Scientist: The target is bacterial bS20, a protein of the small ribosomal subunit. Its site is a helical surface rich in arginine.

The target sequence is: MAHTVSARKRIRQNERHRARNRWRKQQLREAVKAARDRIQHGSVEEAADAVRRACSVIDRVAGKGVIHKNTAARSKSRLSARLKARKTAG

The starting minibinder, 74 residues long, is: SYLEEMLRLLDRIWDSADLPAPEVVELAALLDRAGRGDREAKRRVRRMVREKRRDLEKLFRDPEFRRLYRKRLG

How do they meet?

Colleague: All the structures and outcomes here are computed, and none has been measured. The binder's first helix lays Leu7 against target Arg60, and Leu10 and Trp14 against target Trp23. Its Asp11 and Asp15 pair with positive side chains, while the following loop and second helix add further contacts.

Scientist: Suppose Asp18Asn is introduced into the binder. What happens to its binding?

Colleague: It probably weakens sharply. This loop aspartate forms a salt bridge with target Arg12, and with neutral asparagine no reliable pose emerges. The charge pair seems to matter in this arrangement. The start remains our reference, the best design so far.

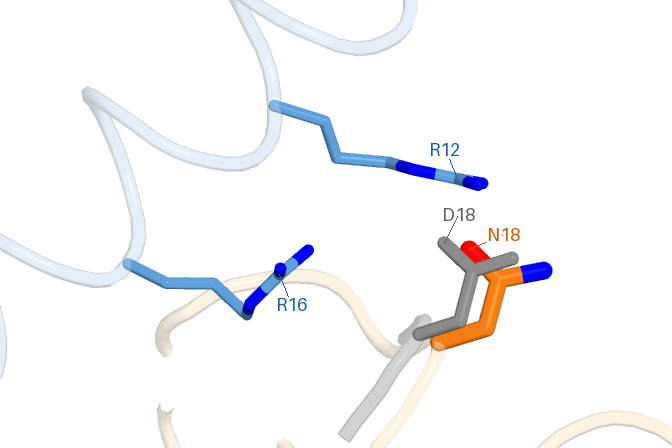
Asp18Asn is overlaid on the earlier pose near target Arg12 and Arg16, with the old side chain gray, the new orange and target residues blue. In every panel, a dashed line is a polar contact in that particular model; the text goes by what most predictions agree on, which may be fewer bonds.

Scientist: Tell me whether Lys58Tyr leaves binding better or worse than the reference.

Colleague: Far worse, by prediction. Binder Lys58, in the third helix, has no lasting contact with the target, yet this design cannot be placed confidently. The contacts don't explain it.

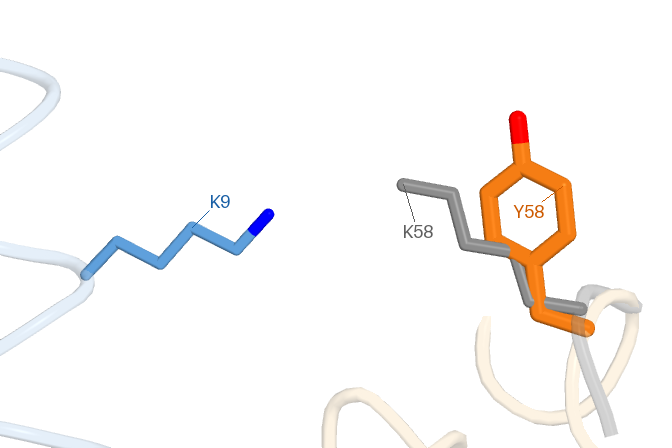
Lys58Tyr is overlaid on the earlier pose, with target Lys9.

Scientist: Is binding preserved, improved, or reduced following Leu10Gly?

Colleague: Greatly improved, in the prediction. Glycine only grazes target Trp23, where leucine rested, and the pose shifts. Binder Leu3 gains target Ala31, Leu7 gains target Gln27, and Asp11 adds a backbone hydrogen bond with target Arg20, while binder Ala21 leaves target Glu15 and Arg16. Removing bulk may let the first helix settle more favorably. This becomes the reference.

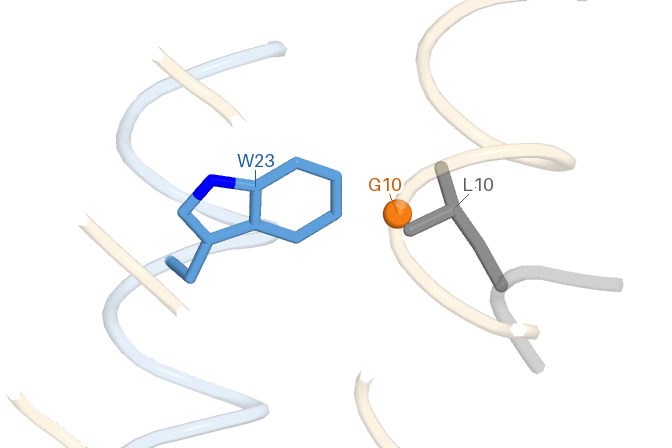
Leu10Gly is shown beside target Trp23.

Scientist: Hypothetically, would Glu4Gln + Gly10Pro + Asp11Tyr make binding worse or better?

Colleague: Much worse is the expectation, with no dependable pose. In the reference, binder Glu4 touches target Ser56, and Asp11 pairs with target Arg20 and Arg24. Tyrosine removes that charge and proline tends to break helices, but the effects can't be separated.

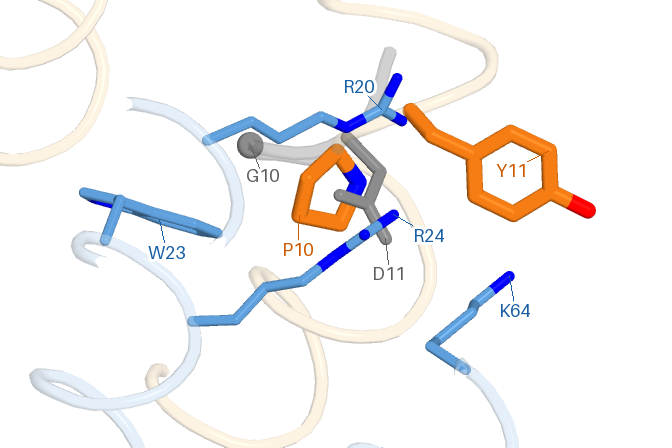
Asp11Tyr and Gly10Pro are overlaid on the earlier pose near target Arg20, Trp23, Arg24 and Lys64.

Scientist: Is the effect of Arg8Asp + Trp14Phe + Ala28Ile on affinity positive, negative, or null?

Colleague: Positive, as modelled, so all three carry forward. Binder Arg8 sits near target Arg60, and aspartate plausibly relieves that repulsion, though it hardly makes contact. Phe14 keeps tryptophan's packing against target Ala19, Arg20 and Trp23, and its backbone hydrogen bond to Arg16. Ile28, in the binder's second helix, offers target Trp23 a larger nonpolar surface than alanine. No single edit can take the credit.

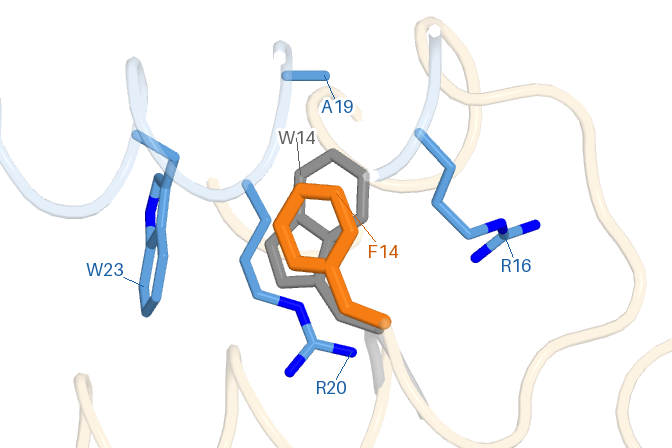
Trp14Phe is shown with target Arg16, Ala19, Arg20 and Trp23.

Scientist: Would the binder bind better or worse after Glu4Gln?

Colleague: Neither; predicted binding is similar. Glutamine gives up the salt bridge to target Arg60 but hydrogen-bonds to it and to Ser56, while binder Asp11 picks up that arginine. The charge at position 4 appears dispensable. The reference stays.

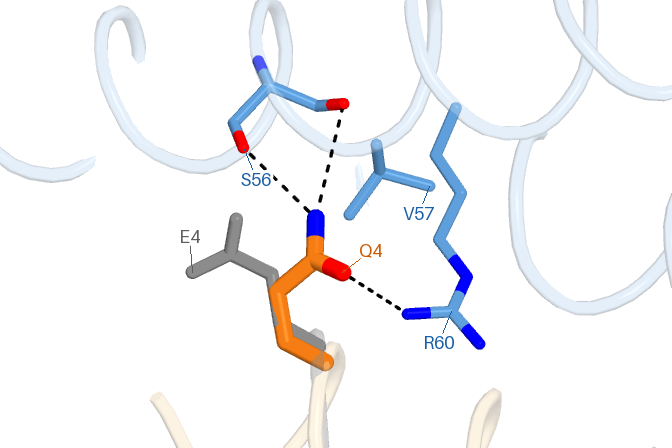
Glu4Gln is shown with target Ser56, Val57 and Arg60.

Scientist: Suppose the edit is Asp15Ser. What happens?

Colleague: Probably little change in binding. On the first helix, a salt bridge to target Arg20 becomes a hydrogen bond, and binder Asp11 gains a backbone hydrogen bond with the same arginine. A polar partner seems sufficient, though the reference keeps aspartate.

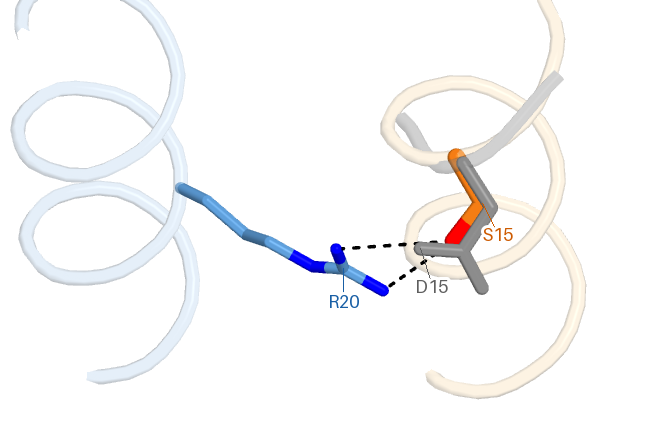
Asp15Ser is shown beside target Arg20.

Scientist: Tell me how Asp11Glu + Phe14Asp + Asp15Tyr compares with the reference.

Colleague: It is predicted to be far worse, without a convincing pose. The edits alter both aspartates that pair with target Arg20, and put a charge where the binder's ring covers target Ala19 and Trp23. Losing that ring is a plausible cause, but it isn't isolated.

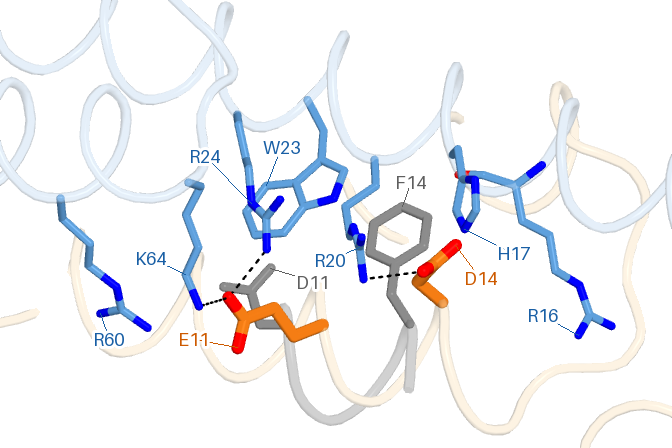
Phe14Asp and Asp11Glu are shown with target residues including Arg20, Trp23 and Arg24.

Scientist: Is binding preserved, improved, or reduced following Leu19Ala?

Colleague: Strongly reduced, as computed, and the placement becomes uncertain. Binder Leu19 makes a backbone hydrogen bond to target Arg16. Alanine could do that too, so the contact doesn't explain the loss; perhaps leucine's side chain holds the loop in shape.

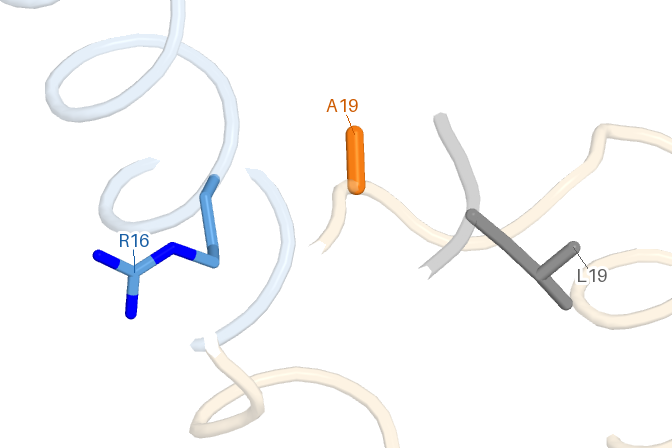
Leu19Ala is shown beside target Arg16.

Scientist: Would Leu7Gln + Gly10Lys + Asp11Glu make this binder worse or better?

Colleague: Worse, by prediction. Gln7 hydrogen-bonds to target Gln27 but lacks leucine's contact with Val57. Lys10 leans on target Trp23, and Glu11 keeps target Arg24 while trading Arg20 for Arg60. Contacts form around the binder's loop, but its Leu3 leaves target Ala31 and Val57. The additions apparently don't repay the lost nonpolar packing.

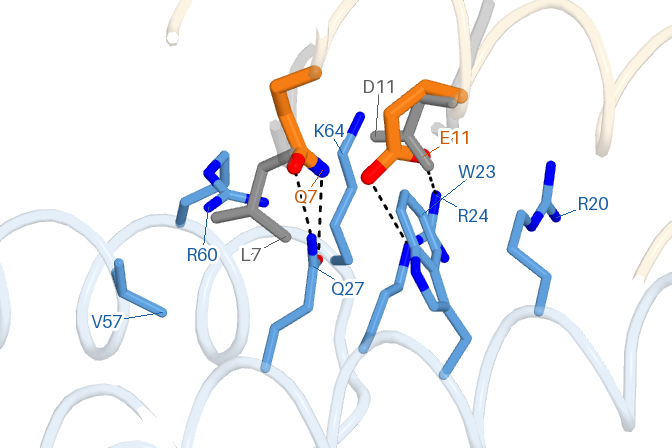
Leu7Gln and Asp11Glu are shown with target residues including Arg24, Gln27, Val57 and Arg60.

Scientist: Is the effect of Glu4Leu + Leu7Glu + Ile28Lys positive, negative, or null?

Colleague: Strongly negative for predicted binding, with no trustworthy pose. Leucine cannot make Glu4's polar bonds to target Ser56 and Arg60, and two nonpolar binder residues against target Trp23 become charged. Burying those charges may be costly, though the edits share the blame.

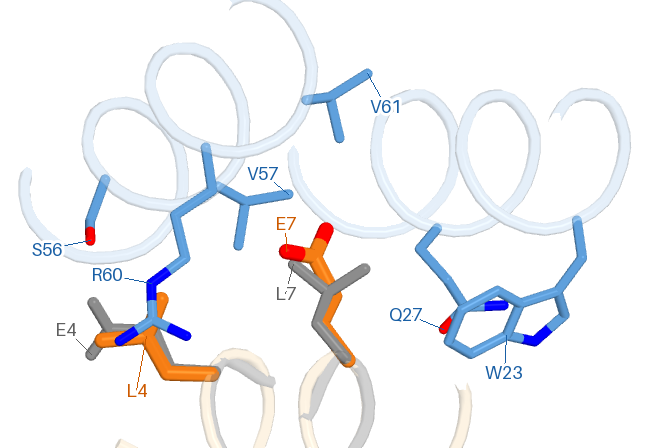
Leu7Glu and Glu4Leu are overlaid on the earlier pose near target Trp23, Gln27, Val57 and Arg60.

Scientist: Would it bind better or worse after Tyr2Arg + Glu4Ile + Asp18Asn?

Colleague: Better, as modelled, and this becomes the reference. Ile4 trades polar bonds for packing that takes in target Val57 as well as Ser56 and Arg60. That suggests a benefit from nonpolar contact, without isolating it. Binder positions 2 and 18 have no stable target contact before or after. Asp18 has already lost its bridge to target Arg12, which may be why asparagine is now tolerated.

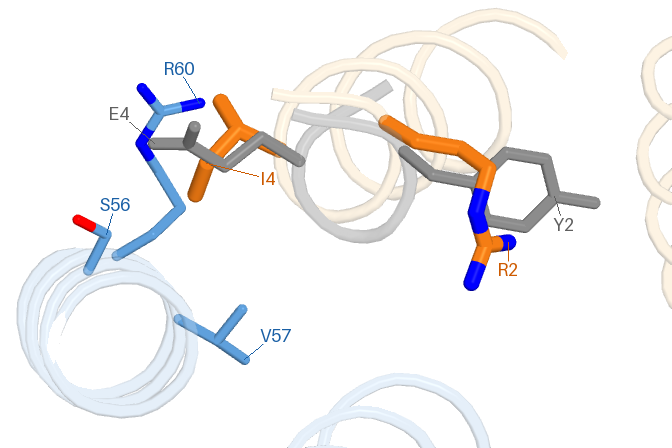
Glu4Ile and Tyr2Arg are shown with target Ser56, Val57 and Arg60.

Scientist: Suppose Leu3Ala goes in. What happens to binding?

Colleague: Probably very little. Binder Leu3 rests on target Ala31 and Val57, whereas alanine just brushes Val57. That packing seems expendable on its own. The reference keeps leucine.

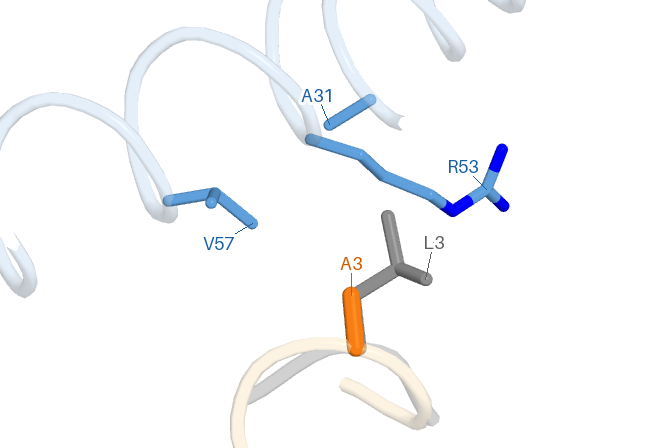
Leu3Ala is shown with target Ala31, Arg53 and Val57.

Scientist: Tell me whether Leu3Ala + Val25Glu + Leu59Ala is better or worse than the reference.

Colleague: Worse, in the prediction. Ala3 again sheds packing. Glu25, in the second helix, skims target Ala19 and Arg22, where valine has no steady contact, and binder position 59 stays off the interface. Since Leu3Ala alone is neutral, suspicion falls on the other edits or the combination, perhaps through the binder's own fold.

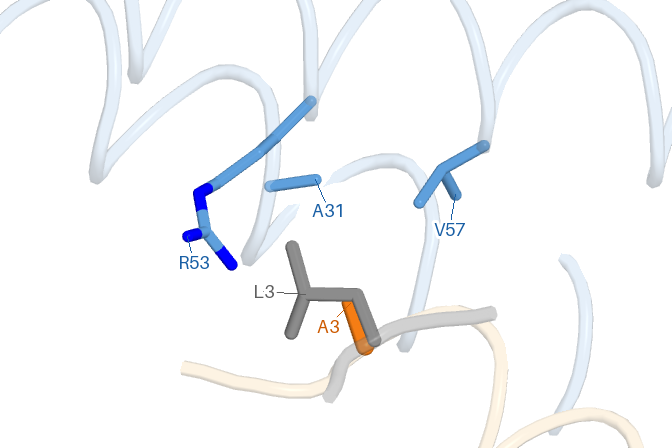
This design's Leu3Ala is shown with target Ala31, Arg53 and Val57.

Scientist: Is binding preserved, improved, or reduced following Leu3Ala + Val25Glu + Arg72Phe?

Colleague: Greatly reduced, as computed, even though Glu25 forms a salt bridge with target Arg22. Ala3 scarcely reaches target Val57, and binder position 72 remains out of contact. Meanwhile binder Leu7 loses target Val57 and Arg60, and Asp11 loses target Lys64. New contacts around the second helix may come at the first helix's expense.

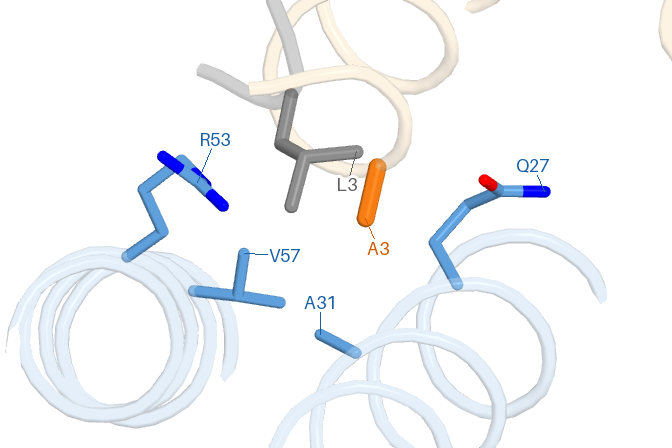
Leu3Ala is shown with target Gln27, Ala31, Arg53 and Val57.

Scientist: Hypothetically, would Val25Glu + Met48Phe + Leu59Ala make binding worse or better?

Colleague: Far worse, by prediction. Glu25 again pairs with target Arg22, the pose shifts, and binder Leu7 leaves target Val57. Neither third-helix position holds a target contact before or after. Val25Glu recurs in these setbacks, but never appears alone.

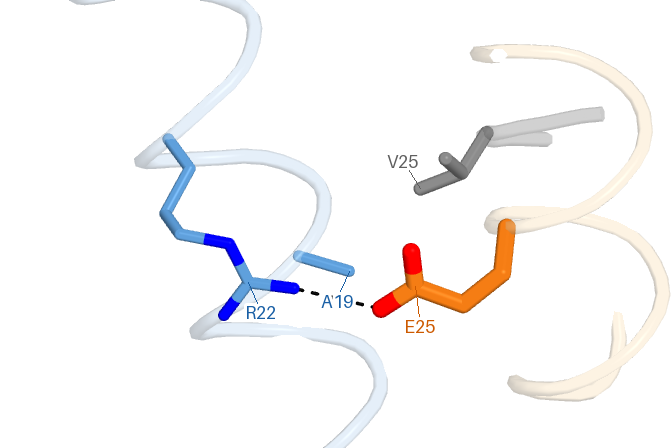
Val25Glu is shown near target Ala19 and Arg22, with the old binder overlaid on the new pose.

Scientist: Is the effect of Leu7Phe + Met48Leu + Arg72Phe on affinity positive, negative, or null?

Colleague: Strongly negative, as modelled. Phe7 keeps most of leucine's neighbors but exchanges target Val57 for Arg24, and binder Leu3 loses Val57 too. The ring may fit poorly, although the other edits, both off the interface, could act indirectly.

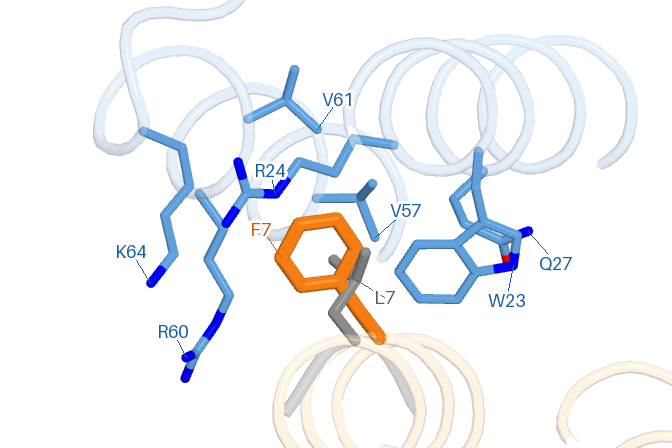
Leu7Phe is shown with target residues including Trp23, Arg24, Val57 and Val61.

Scientist: Which design comes out best overall?

Colleague: The one carrying Tyr2Arg + Glu4Ile + Arg8Asp + Leu10Gly + Trp14Phe + Asp18Asn + Ala28Ile. It is predicted to bind far better than the start, with a confidently modelled interface.

Its sequence is: SRLIEMLDLGDRIFDSANLPAPEVVELIALLDRAGRGDREAKRRVRRMVREKRRDLEKLFRDPEFRRLYRKRLG

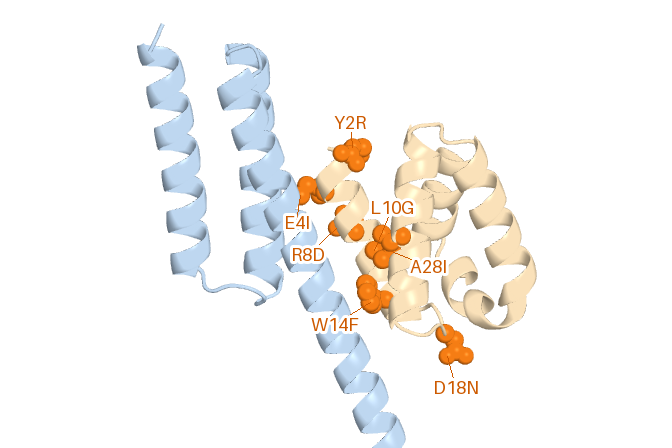
The final complex shows the target pale blue and the binder pale orange, with side chains that differ from the start as orange spheres.

Scientist: So what does this target want from a binder?

Colleague: The predictions favor a helix with a nonpolar face bordered by acids. Binder Ile4 and Leu7 cover target Val57 and Arg60, with Leu7 also reaching target Trp23, Gln27 and Val61; position 3 can be leucine or alanine. Aromatic Phe14 and aliphatic Ile28 pack against target Trp23, while glycine at binder position 10 gives the clearest single gain.

Around that face, binder Asp8 pairs with target Arg60, Asp11 with target Arg24 and Lys64, and Asp15 with target Arg20, where serine also serves. The binder's loop holds target Arg16 through backbone hydrogen bonds and favors keeping Leu19.

The predictions disfavor combinations that put polar, charged or aromatic residues at binder position 7, proline or lysine at 10, or charges at 14, 25 or 28. They also warn against assuming that positions off the interface, such as Lys58, are free to change, and against gaining a salt bridge at the cost of packing on target Val57.